Designing a nanobody against a gamma-butyrobetaine hydroxylase-like domain

The surface this nanobody covers is a patchwork of loops, strands and short stretches of helix, with acidic side chains lying beside aromatic and aliphatic ones. It belongs to a gamma-butyrobetaine hydroxylase-like N-terminal domain-containing protein from the Terrabacteria group. Every structure and binding outcome here is computed by a prediction model, not measured.

Target sequence: MADVFHRPTGWRILAERRVFEMTWDDAQVSEYAWEPFRRACPCAYCAGEGAYKGNVSADTTFTEKQTELKEVYAVGRYGLTPEWDDGHDTGIYTFKMLRRAAGLE

Starting nanobody: EVQLVESGGGLVKPGGSLRLSCAASGFTFSDYPMFWFRQAPGKEREFVSAISRRGNTEYADSVKGRFTISRDNAKNSLYLQMNSLRAEDTAVYYCVTSEASYDKYKDYWGQGTLVTVSS

The two are predicted to dock like this:
């Protein structure tokens, strides 16, 4: 398959519904509930690797601030970083990860 | 090629201080988060500290108040100031970054620098 990069055309933080919404250059829309979005953080602290366990798992209990989505920033042309109200912003979520999580790839 | 080279480890008495450095190359340092991890003998690797590209910091509870992470984007360098060192801080300390492209996410690890805290 040719490597066609899909890019977002925009995104919004929908606080009333506690959802992060993305729109894409192929007219698709995806939504990410805040708590599962936080739990999926791929950073070295949260996710771990191999025998090396991360600090976030299915049974992690988050504080309120850890799941309050404050801002989202672009990273290059390939991903974004959410900043949570506890100050955590070390995760880089690639556009491919985000599309796969939403069933779009 | 991403390269991370730690330095500044050594032998120190309890209560002492050390400053670790990590020289980074092969990527745009200022665009990525940086991490310190450590591995004590016979134990799994554990998180020590992180600093995001925006300068927000995180610390493991065991080091909070004693260790300070910082970065100098002009020098492509990451630092860890370690104060009030304890025997349980003895470990190999690793500099880590995450790099990503559209279809890949990879953590890069330095080779580590040994810190020994002993009487």
């Amino acid at each position: 398959m040719a490597d066609v990069f899909h890019r977002p055309t925009g995104w919004r933080i929908l606080a009333e519904r506690r959802v992060f919404e993305m729109t894409w250059d192929d007219a698709q829309v995806s939504e990410y509930a805040w708590e599962p979005f936080r739990r999926a953080c791929p950073c070295a602290y949260c996710a771990g690797e191999g025998a090396y366990k991360g600090n976030v798992s299915a049974d992690t209990t988050f504080t309120e601030k850890q799941t309050e989505l404050k801002e989202v920033y672009a990273v290059g042309r390939y991903g974004l970083t959410p900043e949570w109200d506890d100050g955590h912003d070390t995760g880089i979520y690639t556009f491919k990860m985000l599309r796969r999580a939403a069933g779009l790839e | 090629e991403v390269q991370l080279v730690e330095s500044g480890g050594g032998l120190v008495k309890p209560g002492g201080s050390l400053r670790l450095s990590c020289a980074a190359s092969g990527f745009t340092f200022s665009d990525y988060p940086m991490f310190w991890f450590r591995q004590a003998p016979g134990k799994e690797r554990e998180f020590v500290s992180a600093i995001s590209r925006r300068g927000n910091t995180e610390y493991a509870d065991s080091v909070k108040g004693r260790f300070t992470i910082s970065r100098d984007n002009a020098k492509n360098s990451l630092y860890l100031q370690m104060n009030s060192l304890r025997a349980e801080d003895t470990a190999v300390y690793y500099c880590v970054t995450s790099e990503a492209s559209y279809d890949k996410y990879k953590d890069y690890w330095g080779q580590g620098t040994l810190v020994t805290v002993s009487s």

Numbering runs sequentially along each chain. At the start, the binder's CDR1 lies over target A44, T90 and I92, while CDR2 gathers around target H88 and D89. CDR3 reaches target F5, P42 and K96, and framework side chains cover target Y45 and Y52.

The first step changes N to D at binder position 56, and predicted binding is far weaker. The CDR2 asparagine hydrogen-bonds to target D89, whereas the variant cannot be placed reliably. Repulsion between neighbouring carboxylates is a likely cause.

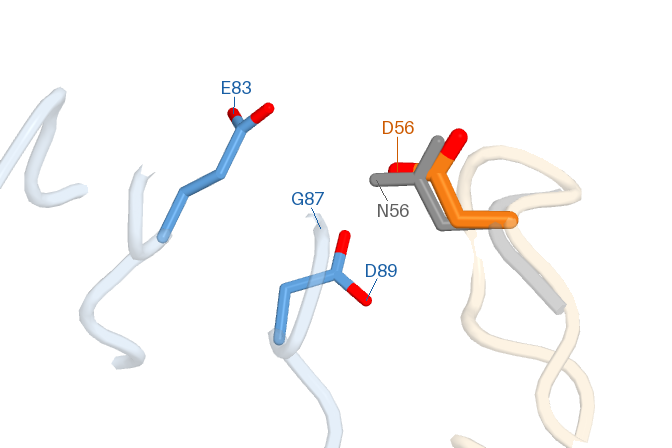
N to D at position 56 near target E83, G87 and D89, with the old side chain gray, the new one orange and target residues blue. Each close-up shows one of several predicted models, with close polar atoms joined by dashes; some don't hold up in repeat predictions, and the text doesn't count them.

Pairing E to D at position 58 with Y to D at position 102 lowers predicted affinity. In CDR2, E58 hydrogen-bonds to target H88, and in CDR3, Y102 rests against target F5, F95 and K96. The new complex is uncertain, and neither change can take the blame alone.

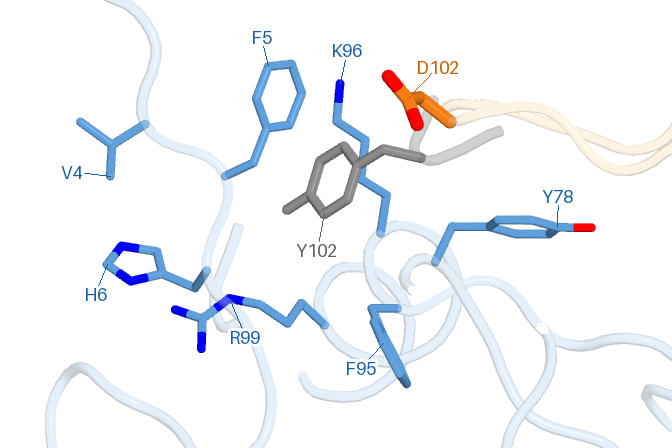
Y to D at position 102, near target F5, F95 and K96.

With Y to F at position 102, the nanobody is less likely to bind, by the model. Phenylalanine keeps the ring but lacks the hydroxyl for the hydrogen bond to target E105. That bond may matter, though there is no dependable structure to confirm it.

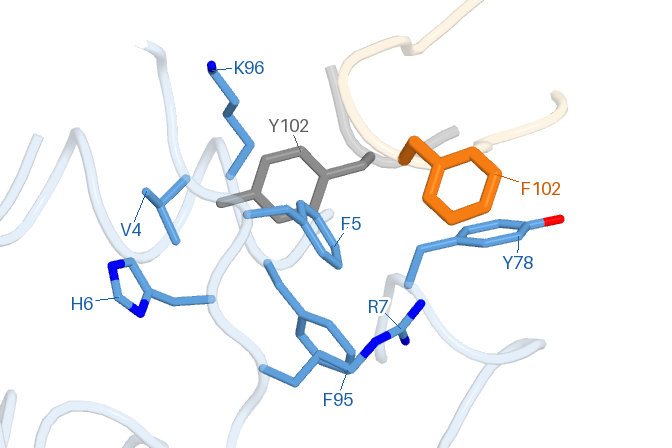
Y to F at position 102, near target F5, F95 and K96.

Changing Y to W at position 105 weakens predicted binding. This CDR3 tyrosine fits against target P42 and I92 and hydrogen-bonds to the P42 backbone. The larger indole may fit less well, but the model leaves its placement unresolved.

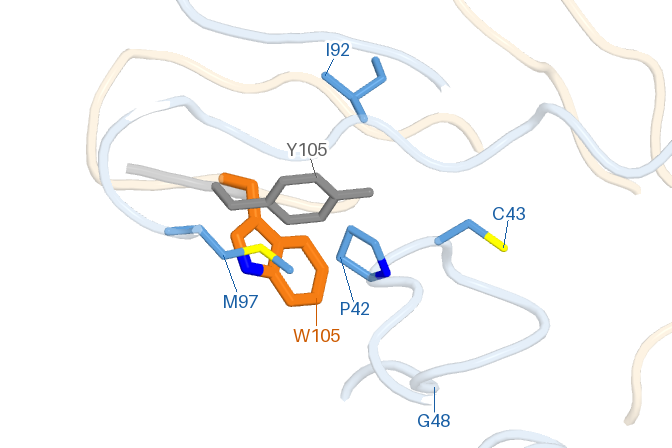
Y to W at position 105, beside target P42, I92 and M97.

After K to N at position 104, predicted affinity is about the same. The CDR3 lysine only grazes target T94 and the asparagine finds no consistent partner, as one would expect at the interface's margin. The change is not kept.

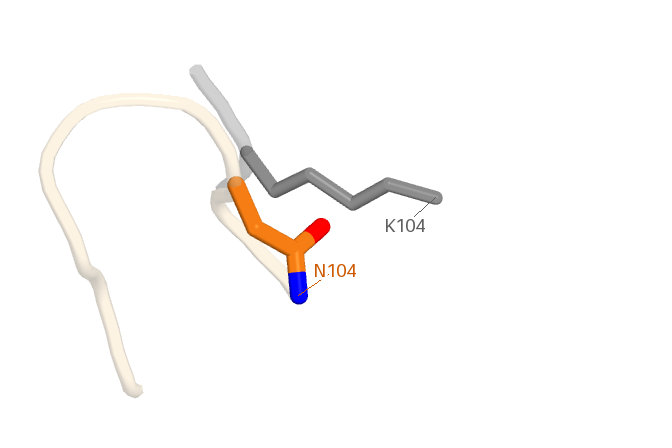
K to N at position 104, with no target residue close enough to draw.

Combining N to Y at position 56 with Y to N at position 102 makes predicted binding far weaker. A bulky ring replaces the hydrogen-bonding partner of target D89, while the ring against target F5 and K96 disappears. Either could hurt, and the model offers no trustworthy arrangement to inspect.

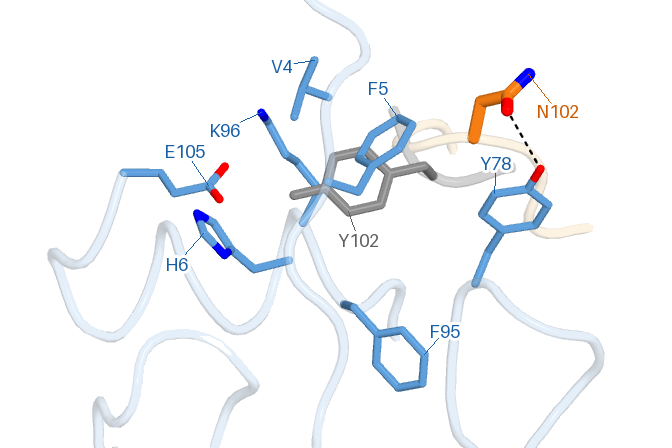
Y to N at position 102, near target F5, K96 and E105.

P to N at position 33 leaves predicted binding essentially unchanged. The CDR1 proline sits on target T90 and I92; asparagine stays on T90 and hydrogen-bonds to its backbone, but gives up I92. These and other shifts may cancel out, and the starting sequence remains the best design so far.

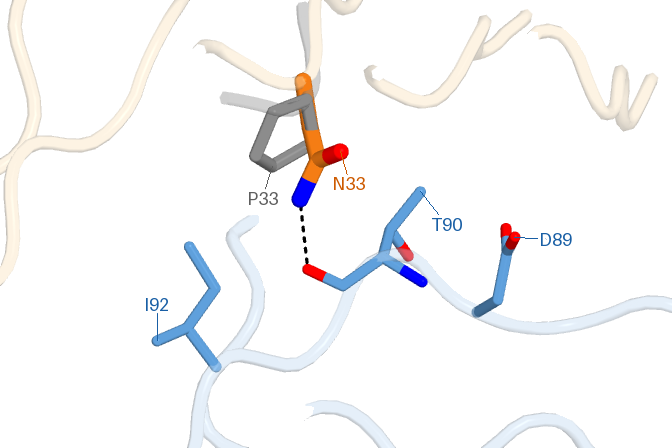
P to N at position 33, near target D89, T90 and I92.

With R to L at position 53, the nanobody is about as likely to bind, by the model. The CDR2 arginine hydrogen-bonds to the backbone of target A74, while leucine merely brushes target T81 and D89. That bond seems dispensable, but there is no net gain and arginine stays.

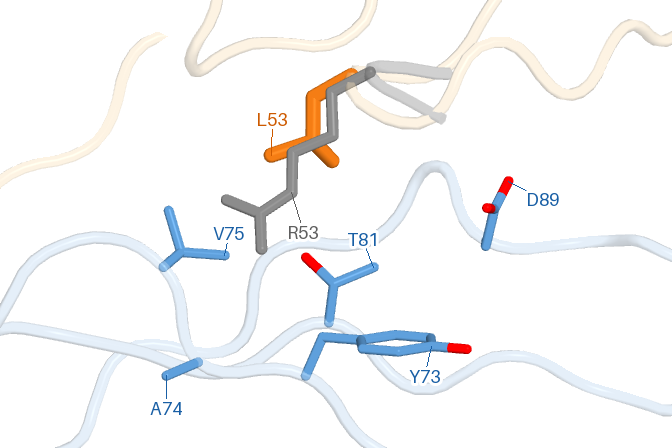
R to L at position 53, near target A74, T81 and D89.

Changing D to Y at position 107 strengthens predicted binding. The CDR3 aspartate holds a negative charge close to target E49. Tyrosine instead lies against target C43, A44 and E49 and hydrogen-bonds to the P42 backbone, so it probably both relieves repulsion and improves the fit. This becomes the best design so far, and Y107 is carried forward.

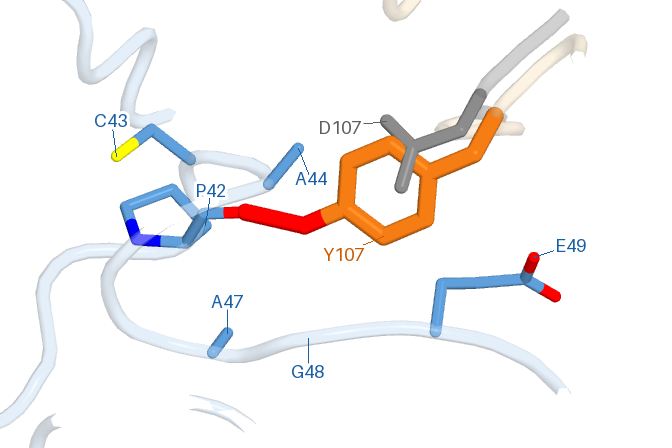
D to Y at position 107, near target P42, C43, A44 and E49.

On that background, R to E at position 53 lowers predicted affinity. Both side chains make only glancing contact, arginine around target A74 and glutamate with target V75, T81 and D89. Since leucine was tolerated earlier, an acid near D89 is a likelier problem than the loss of arginine.

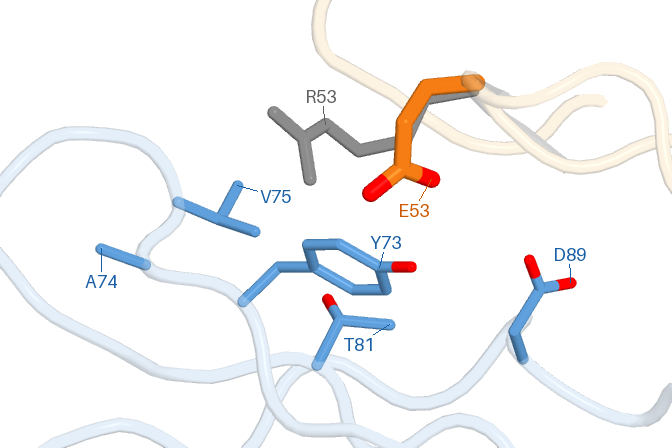
R to E at position 53, near target V75, T81 and D89.

The next step is Y to G at position 105, and predicted binding is weaker. In the best design so far, the tyrosine covers target P42, I92 and M97, while glycine hardly reaches target T94. Removing the side chain probably leaves this nonpolar patch uncovered and may loosen CDR3.

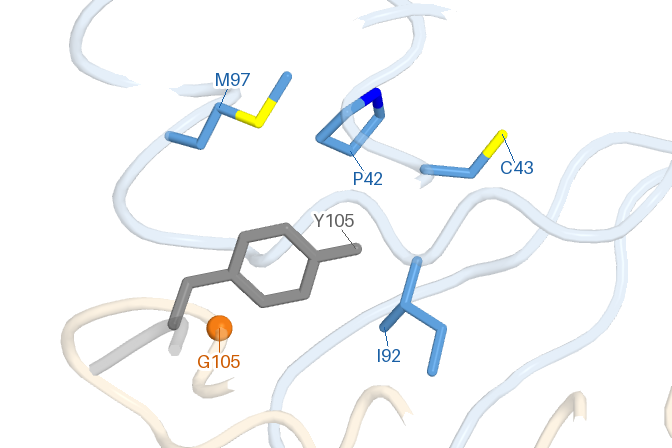
Y to G at position 105, near target P42, I92 and M97.

F to L at position 35 makes the nanobody less likely to bind, by the model. The CDR1 ring spans target C43, A44 and T90, but leucine only skims A44. It appears too small to fill the same space.

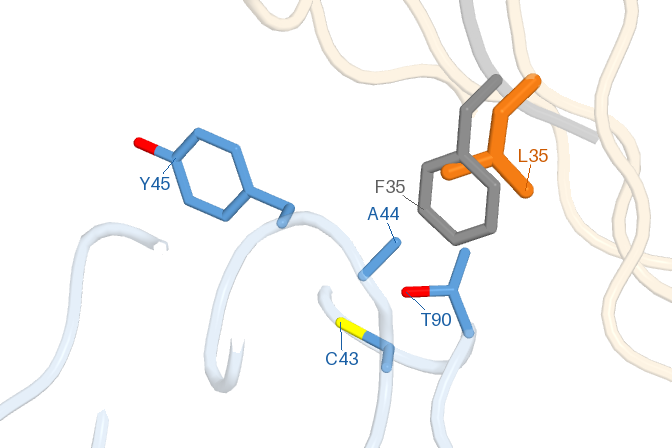
F to L at position 35, near target C43, A44 and T90.

After A to G at position 100, predicted affinity is lower. The backbone of this CDR3 alanine hydrogen-bonds to target Y78, and with glycine only faint contact remains. Glycine has the same backbone groups, so its extra flexibility may be what costs the bond.

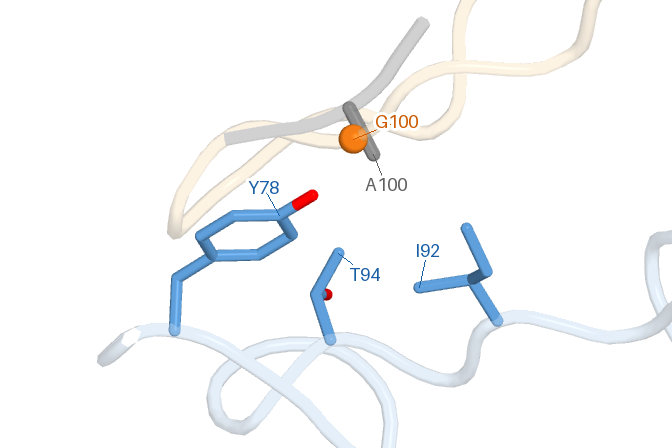
A to G at position 100, near target Y78, I92 and T94.

N to L at position 56 gives far weaker predicted binding. Leucine is similar in size and still rests on target D89, but it cannot make asparagine's hydrogen bond. Together with the aspartate result, this suggests that the site needs a compact, neutral hydrogen-bond donor.

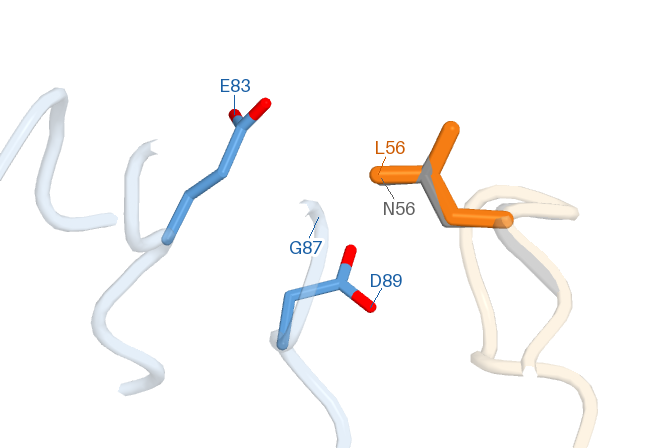
N to L at position 56, near target E83, G87 and D89.

Changing R to V at position 54 lowers predicted affinity. The CDR2 arginine lies along target Y73, hydrogen-bonds to it and forms a salt bridge with target D89. Valine keeps just a trace of contact with D89, presumably lacking both the reach and the charge for this acidic area.

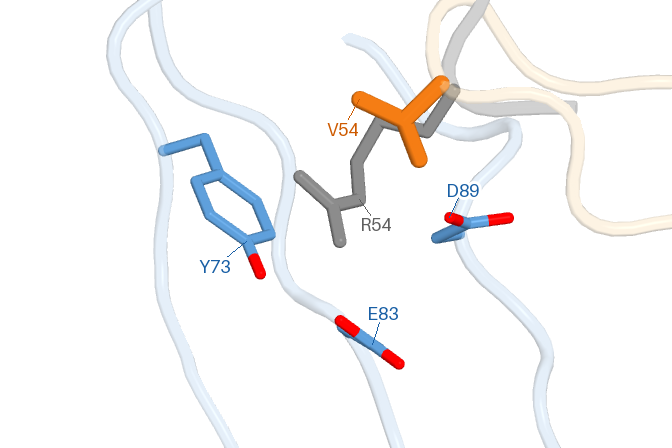
R to V at position 54, near target Y73, E83 and D89.

With F to Y at position 35, the nanobody is more likely to bind, by the model. The ring stays on target A44 and gains a hydrogen bond to its backbone, though contacts with target C43 and T90 lapse. Binder framework residues E44 and F47 also pick up target A51 and Y52, respectively. Given the leucine result, a ring with a polar tip seems to suit this spot. Y35 joins Y107 in the best design so far.

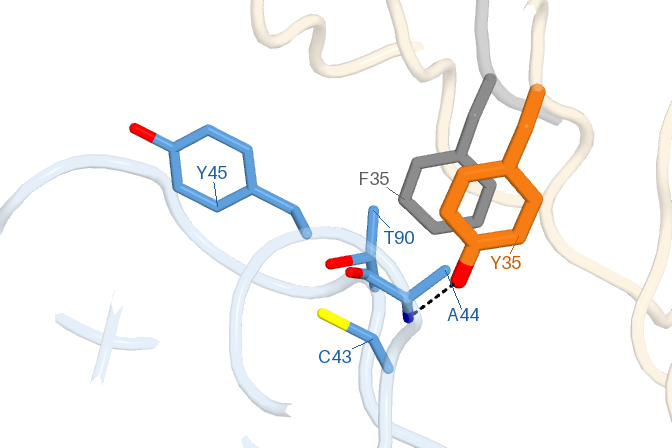
F to Y at position 35, near target C43, A44 and T90.

Y to W at position 105, tried in this new setting, weakens predicted binding. Tryptophan keeps target P42 and I92 but loses M97, and in CDR2 both the R54 salt bridge and the N56 hydrogen bond to target D89 go missing. The larger ring may nudge the whole binder out of register.

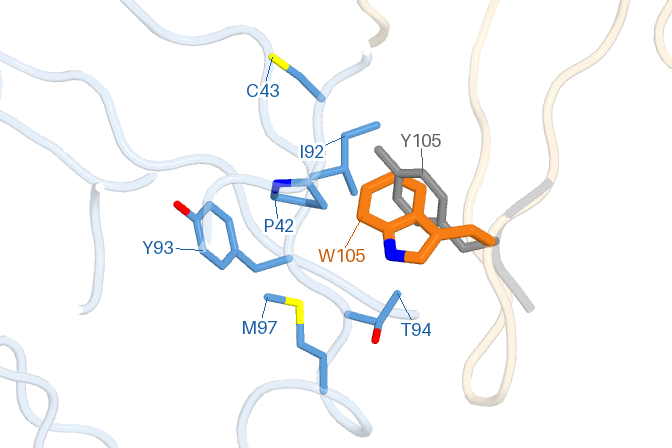
Y to W at position 105, near target P42, I92 and M97.

Pairing E to T at position 99 with Y to T at position 105 gives higher predicted affinity. In CDR3, E99 has no regular partner, and T99 lightly meets target I92. Binder T105 trades the tyrosine's nonpolar contacts for a hydrogen bond to the I92 backbone, which neither glycine nor tryptophan showed. That bond may help, as may shedding a negative charge near an acidic target, but the two changes cannot be separated. Both are kept.

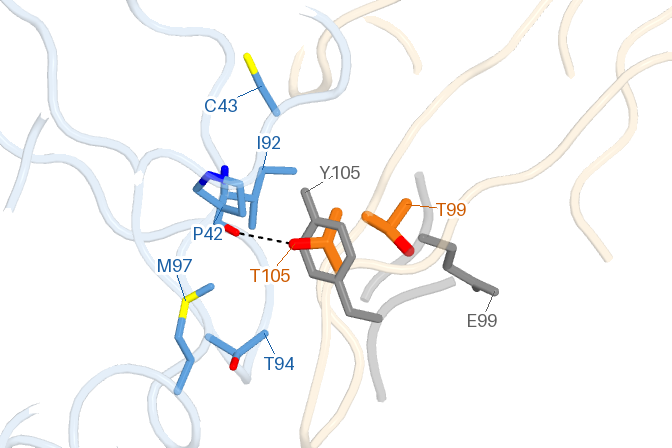
Y to T at position 105 and E to T at position 99, near target P42, I92 and M97.

The best design overall thus carries Y35, T99, T105 and Y107. Its predicted binding is far stronger than that of the start, and the model is confident of its interface.

Final nanobody: EVQLVESGGGLVKPGGSLRLSCAASGFTFSDYPMYWFRQAPGKEREFVSAISRRGNTEYADSVKGRFTISRDNAKNSLYLQMNSLRAEDTAVYYCVTSTASYDKTKYYWGQGTLVTVSS

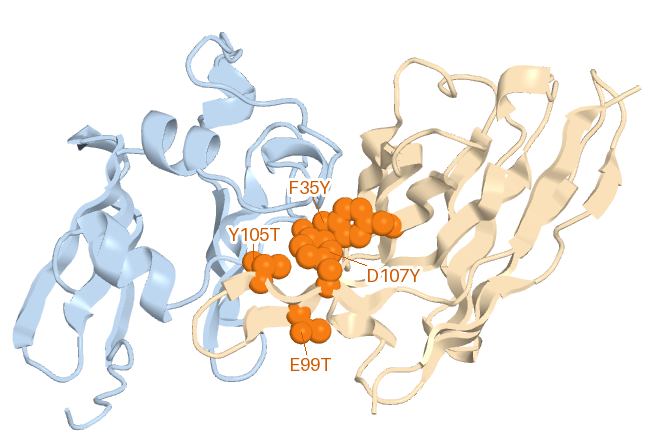
The whole final complex, with the target pale blue, the binder pale orange and the side chains that differ from the start as orange spheres.

Against this target, the predictions favor neutral side chains that hydrogen-bond to exposed backbone. Tyrosines at binder positions 35 and 107 do so around target P42 and A44 while supplying rings to cover the surface. Threonine at 105, tested only alongside threonine at 99, does so at target I92. Binder N56, the most sensitive position tried, ends up bonded to the backbone of target G87, with binder S52 holding target D89. The predictions also favor a long, positive side chain at 54, finally paired with target E83, alanine at 100 against target Y78, and tyrosine at 102 against target F5 and K96.

Binder positions 33, 53 and 104 each tolerate the uncharged replacement tried. What the predictions disfavor is an acid facing target E49 or D89, a nonpolar side chain at 54 or 56, loss of the ring at 35 or the hydroxyl at 102, glycine at 100 or 105, and the bulk of tryptophan at 105.